# Reading a minibinder interface on guanine deaminase

A glutamate flanked by two arginines sits on a helix of guanine deaminase, our target, placing one negative charge between two positive ones. We follow variants of an 83-residue minibinder that lies across this site. Every verdict on binding, like every structure, comes from computation rather than measurement.

Target sequence: MGENNHQYWMKTAVREAYENVRLAQGGPFGAIVVKDGKIIGTGRNLVTSLNDPTAHAEVQAIREACRHLGDFQLKGCTIYTSCEPCPMCIGAIYWARPDAVYYACTKEEAAGIGFDDQFIYEEIAKPMDQRFIPMEQIKTAESLLPFNAWRASSSKIEY

Starting binder: QSKRLSELTPEERERLEALLREAARALEHGPGSYEFVDARFAVSDHLYEAGVQPSDSRPFDQVLEDNGAAAANRYLRRAIAAN

This is the structural model for those sequences.
């Protein structure tokens, strides 16, 4: 029963990816968020449709599911994505804290059609001063002011 | 895929309306149910097979997903009346 449910949900995520291509909306990627046997979020790659480099299927599905739940995390949820998540989406998934993530196609298969994220892994592994995108620390006298305000806040919601 | 919704043949329109009636019944299980998801994909498949252009299919699919079969029927009638 659980294995049949996994196959059905993965087929659904793959169908979202396929629909995205058929409707000329963006890349061949789809994702769903499932809770209690129901889809509560769906996502497709809308990077070129929205001019948003972060609009990957997983990010879109997470956002919709959180709106559905009225929560900023996905406790009790499972993510099904048509393709192995890239480093950005892995980060989004970890902040969302779902119970599990399943994927169908591998990142190698995505690379074979022009969606290659290997350069990101290589860049993360480098010392910061050797990365292609310059990334440097600039301290100011007030750099810690927001953190001090956060520590003192009685209204903060920690995550 | 160059056809407008208004250019569906009588047979294609009749089939679409039948699929929308099935989607209305499927929606009784909830919008996140696999019954309604399957019904939505059946509609999408039919529009694709009929040759409906993406710029017509996308908003139709979205209306069905967001607002259900009755709203999609109203959308279809408006699209036909505009031509």
């Amino acid at each position: 029963m659980g294995e049949n449910n996994h196959q059905y949900w993965m087929k659904t995520a793959v169908r979202e990816a396929y629909e995205n291509v058929r409707l000329a909306q963006g890349g061949p990627f789809g994702a769903i968020v499932v809770k209690d046997g129901k889809i509560i979020g769906t996502g497709r790659n809308l990077v070129t449709s929205l001019n948003d480099p972060t609009a990957h299927a997983e990010v879109q599905a997470i956002r919709e599911a959180c709106r559905h739940l009225g929560d900023f995390q996905l406790k009790g949820c499972t993510i099904y994505t048509s393709c192995e998540p890239c480093p950005m989406c892995i980060g989004a998934i970890y902040w969302a804290r779902p119970d599990a993530v399943y994927y169908a196609c591998t990142k190698e298969e995505a690379a074979g059609i022009g969606f290659d994220d290997q350069f990101i892994y290589e860049e993360i592994a480098k010392p910061m001063d050797q990365r292609f995108i310059p990334m440097e620390q600039i301290k100011t006298a007030e750099s810690l002011l927001p953190f001090n305000a956060w520590r003192a806040s009685s209204s903060k919601i920690e995550y | 895929q160059s056809k407008r919704l208004s250019e569906l043949t009588p047979e294609e329109r009749e089939r679409l309306e039948a699929l929308l009636r099935e989607a209305a019944r499927a929606l009784e299980h909830g919008p996140g149910s696999y019954e309604f998801v399957d019904a939505r994909f059946a509609v999408s498949d039919h529009l694709y097979e009929a040759g409906v252009q993406p710029s017509d299919s996308r908003p139709f699919d979205q209306v069905l997903e967001d607002n259900g079969a009755a709203a999609a029927n109203r959308y279809l009638r408006r699209a036909i009346a505009a031509n």

That glutamate is target E19, between R15 and R22. The binder's helix 2 runs along these residues, its helix 3 covers target L23, and its loop residue G32 pairs with the backbone of target I39. Each round alters the parent, meaning the best design so far.

## Helices 2 and 3 against the target

In round 1, the V37A/F41N variant is predicted to bind far less tightly than the parent. Binder F41 lies against target R15, E16 and E19, while V37 grazes Y8, T12 and I39. The variant has no reliable placement, so blaming the lost ring is only an inference.

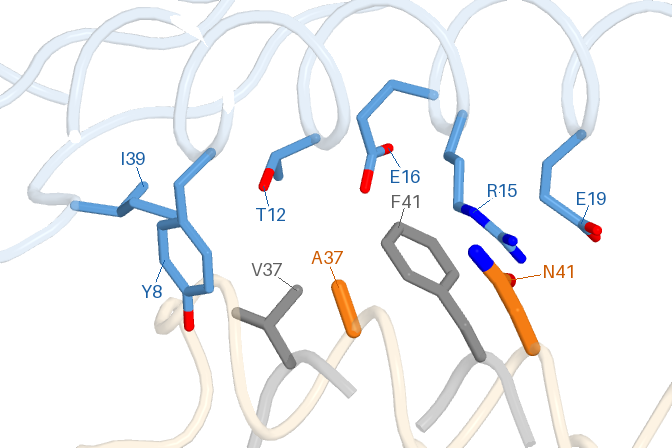
V37A/F41N near target Y8, T12, R15, E16, E19 and I39, with old side chains gray, new ones orange and target residues blue. The close-ups each come from a single predicted structure, whose polar contacts are dashed; some don't hold up in repeat predictions, and the text doesn't count them.

With E65K, in round 2, the binder is expected to bind more avidly. The helix 3 glutamate only brushes target T42, whereas lysine rests against it, hydrogen-bonds to it and forms a salt bridge with target E64. Complementary charge probably helps, and K65 is carried forward.

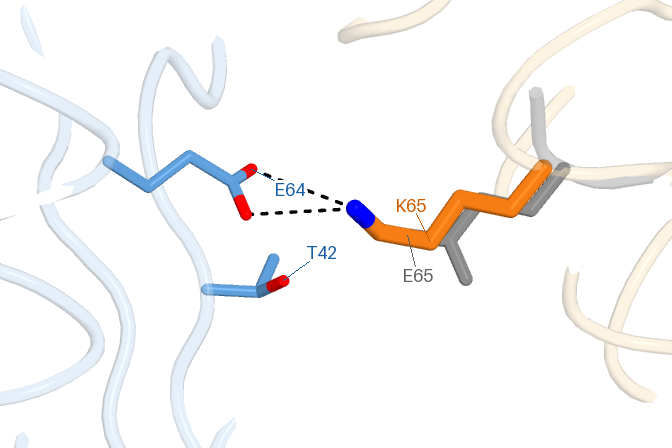
E65K beside target T42 and E64.

Incorporating D38Q in round 3 leaves predicted affinity about the same, and the parent stays. Binder D38 and the Y34 backbone both lose hydrogen bonds to target Y8, and the glutamine merely skims T12. Binder V37 settles against target I39, which may compensate.

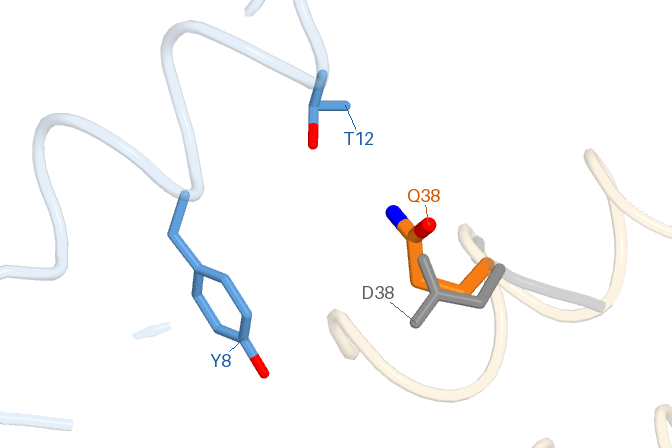
D38Q beside target Y8 and T12.

Predicted affinity after H29E/D45Y, in round 4, is greatly reduced. In the parent, H29 makes a backbone hydrogen bond to target K38, and D45 forms salt bridges with target R15 and R22 despite the like charge of E19 nearby. Tyrosine cannot keep those bridges, but the variant's position is uncertain and either change could be responsible.

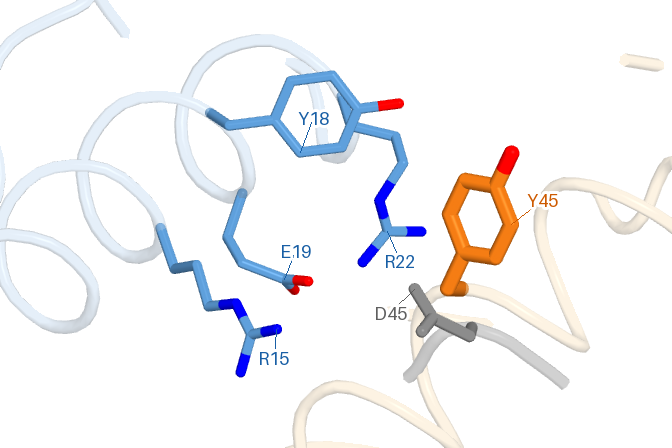
D45Y among target R15, Y18, E19 and R22.

Taken alone, F41E in round 5 gives far weaker modelled binding. No dependable arrangement emerges, but the chemistry suggests why: a broad ring covering target R15, E16 and E19 gives way to a negative charge beside two glutamates.

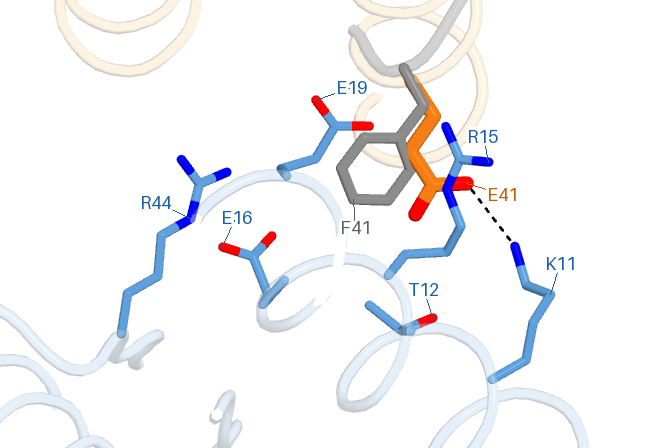
F41E with target residues including T12, R15, E16 and E19.

## Around target R22, L23 and E64

With S57R/D61L, round 6 yields a binder predicted to bind more avidly. Where S57 hardly reaches target L23, arginine leans on it and hydrogen-bonds to the target R22 backbone. Binder D61 sits near the like-charged target E19, while its leucine replacement nestles against L23, plausibly trading repulsion for hydrophobic contact. Both changes enter the parent.

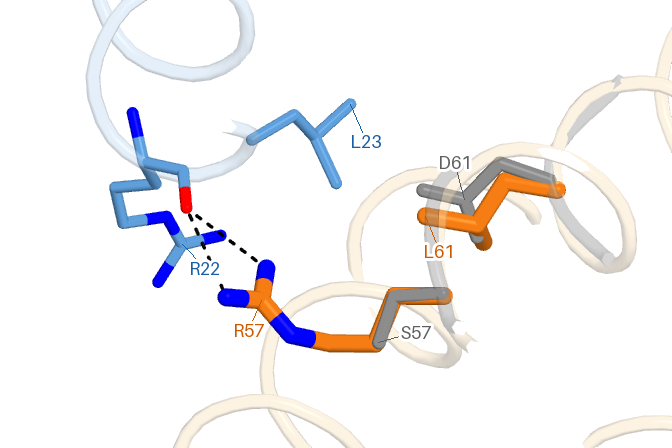
S57R/D61L beside target R22 and L23.

Incorporating F41L/Y48G in round 7 sharply reduces computed affinity. Two rings go at once: F41, now spanning target T12, R15, E16 and E19, and Y48, which rests on target R22. Lost packing is a reasonable guess, though the variant cannot be placed with confidence.

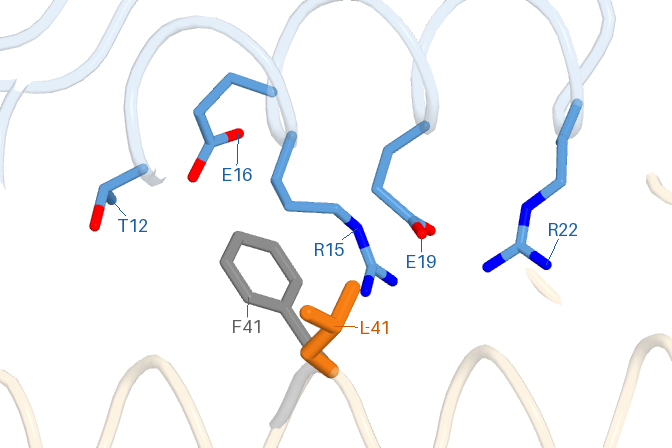
F41L, laid onto the parent's pose, with target T12, R15, E16, E19 and R22.

Expected affinity after K65F, in round 8, is reduced. Phenylalanine only skirts target T42 and E64, giving up lysine's hydrogen bond and salt bridge. Elsewhere, binder F41 loses some packing, and binder R40 pairs with target E16 but nears the like-charged R44. This polar patch seems to prefer a positive partner.

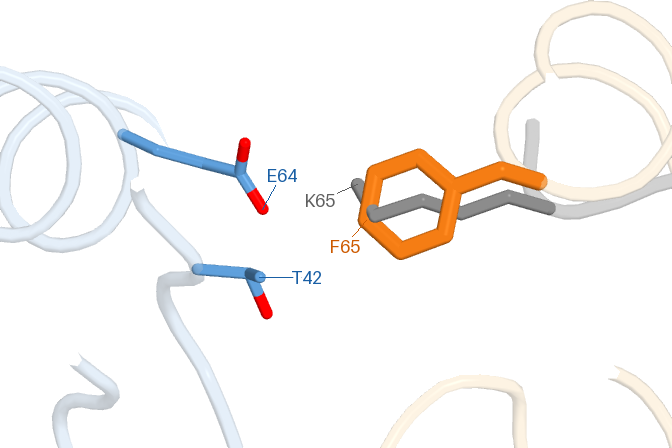
K65F beside target T42 and E64.

Taken alone, the R57S reversion of round 9 is predicted to bind about as tightly as the parent. Serine gives up the hydrogen bond to target R22 and most contact with L23 at no evident cost, pointing to D61L as the source of the gain in round 6. The parent keeps R57.

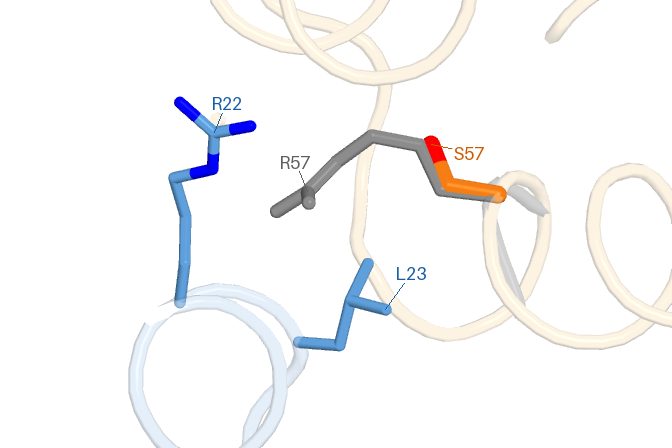
R57S beside target R22 and L23.

## Helix 1 and the middle of the interface

With R15Q/L20A in its own helix 1, the round 10 binder is expected to bind less avidly. Neither position has a lasting target contact before or after, so contacts do not explain the result. An effect on the binder's fold is possible.

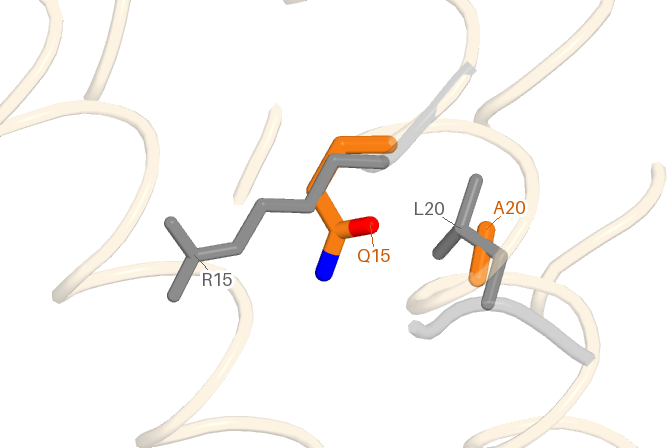
Binder changes R15Q/L20A, with no target residue close enough to draw.

Incorporating V37I/S44Y in round 11 cuts predicted affinity severely. Isoleucine makes firmer contact with target I39, while tyrosine lies against target E19 without serine's hydrogen bonds to E19 and R22. Binder F41 also slips off target T12 and E16. Added bulk may pry the helices apart, though neither change is isolated.

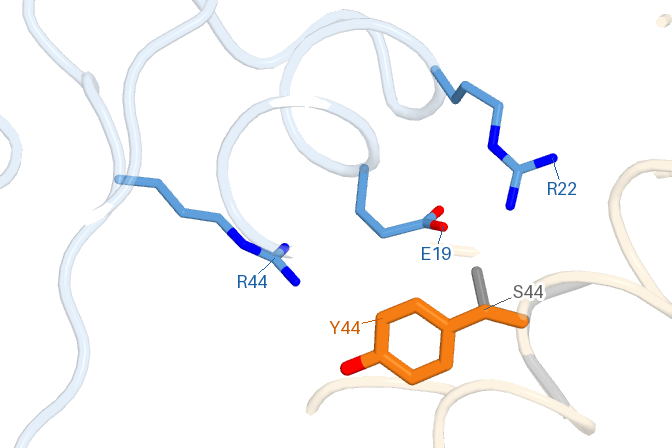
S44Y near target E19, R22 and R44.

Computed affinity after H29N/D45L, in round 12, is far lower, and no trustworthy pose remains. As in round 4, the changes affect the residue bonded to target K38 and remove the charge that bridges target R15 and R22. The charge is the likelier loss, since a backbone bond need not depend on histidine.

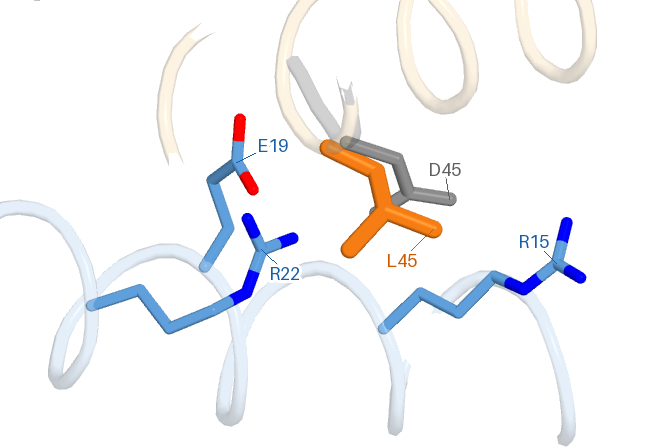
D45L among target R15, E19 and R22.

On its own, R57L in round 13 is modelled to bind about as tightly as the parent, which is retained. Leucine still contacts target L23 but drops the hydrogen bond to R22, and binder F41 leaves target T12. With serine, arginine and leucine faring alike, position 57 looks tolerant.

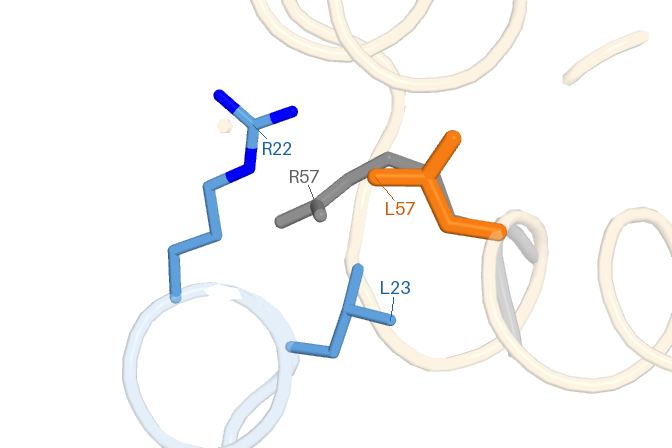
R57L beside target R22 and L23.

With F41Y, in round 14, the binder is predicted to bind much as before. Tyrosine preserves the packing against target T12, R15 and E19, and makes a hydrogen bond to E16 and a backbone one to R15. The shared ring apparently matters more than the hydroxyl, and F41 stays.

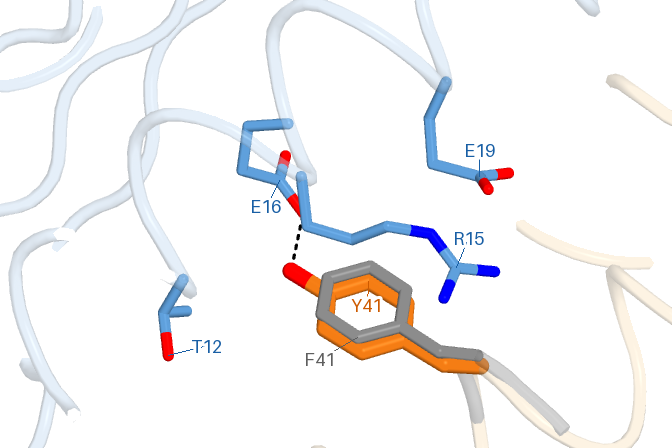
F41Y among target T12, R15, E16 and E19.

## From the loop along helix 2

Incorporating G32Y in round 15 lowers expected affinity. The backbone pairing with target I39 survives, while tyrosine adds packing against target I39, I40 and H68 and a hydrogen bond to H68. Binder P54 also gains target A24. These added contacts do not explain the decline; perhaps the loop favors a conformation easier for glycine.

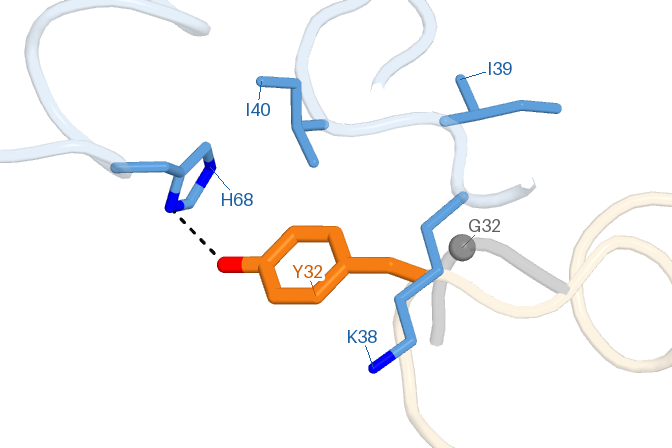
G32Y near target K38, I39, I40 and H68.

Predicted affinity after V37A, in round 16, is improved, and A37 joins the parent. Valine lightly touches target Y8, T12 and I39, and alanine only T12. Binder D38 exchanges its hydrogen bond to target Y8 for a salt bridge with K11, while binder S44 loses its bond to target R22. A smaller side chain may let helix 2 seat differently. This also makes F41N the likely cause of the loss in round 1.

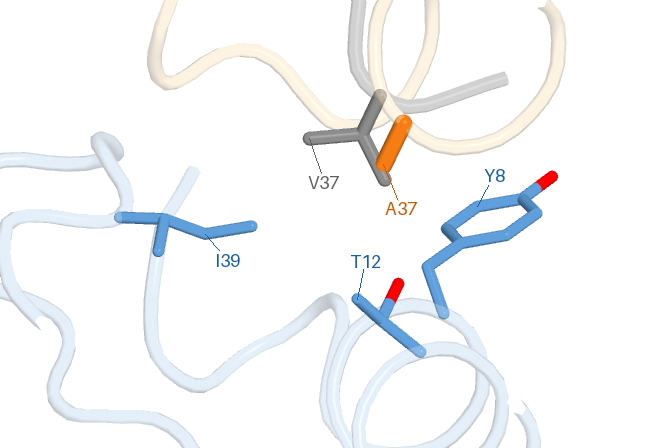
V37A near target Y8, T12 and I39.

Taken alone, F41L in round 17 is predicted to bind far less tightly. Of target T12, R15, E16 and E19, all covered by phenylalanine, leucine retains only R15. Hydrophobicity therefore seems insufficient without the breadth of an aromatic ring.

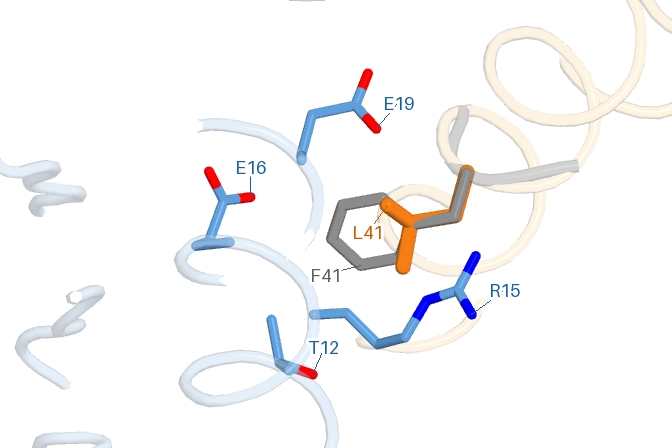
F41L among target T12, R15, E16 and E19.

With Y48F, in round 18, the binder is expected to bind essentially as before. Either ring lies against target R22, suggesting that the hydroxyl is dispensable. The parent keeps Y48.

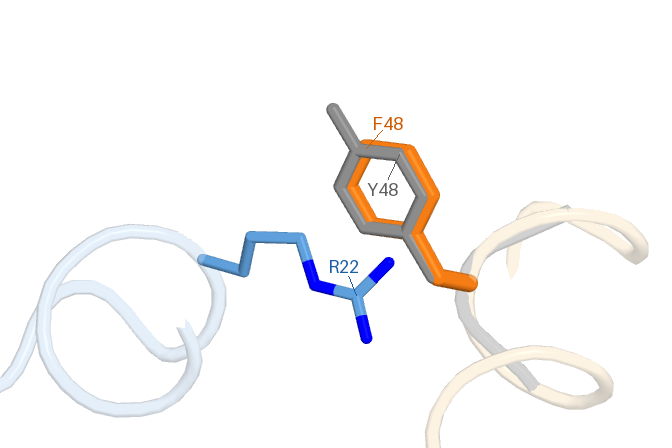
Y48F beside target R22.

## The whole interface

The best design is that of round 16, which carries V37A/S57R/D61L/E65K. Its interface is confidently modelled, and its predicted binding is far better than that of the starting binder.

Final binder: QSKRLSELTPEERERLEALLREAARALEHGPGSYEFADARFAVSDHLYEAGVQPSDRRPFLQVLKDNGAAAANRYLRRAIAAN

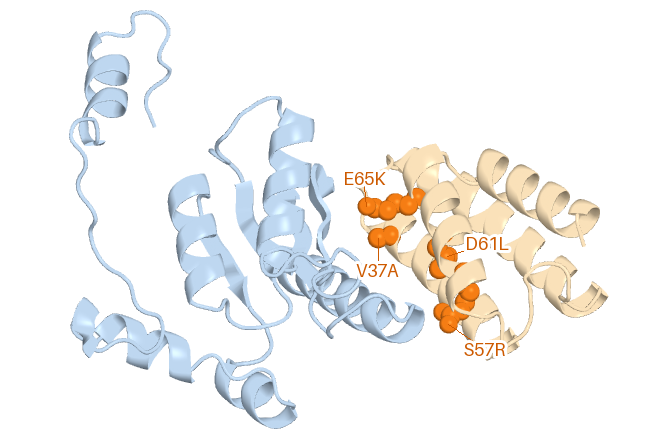
The final complex, with the target pale blue, the binder pale orange and the V37A/S57R/D61L/E65K side chains as orange spheres.

The predictions favor an aromatic ring, phenylalanine or tyrosine, at binder position 41, spread over the target helix from T12 to E19. They also favor a small alanine at 37, glycine at 32, a hydrophobic leucine at 61 against target L23, and a positive lysine at 65 facing target E64. Position 57 accepts varied side chains.

Less certainly, because the losses come from paired changes, they favor keeping an acid at 45 between target R15 and R22, a small hydrogen-bonding residue at 44, and a ring at 48 against target R22. They argue against a nonaromatic residue at 41, an acid at 61 near target E19, extra bulk at 37 and 44 together, and assuming that helix 1 residues away from the target can be changed freely.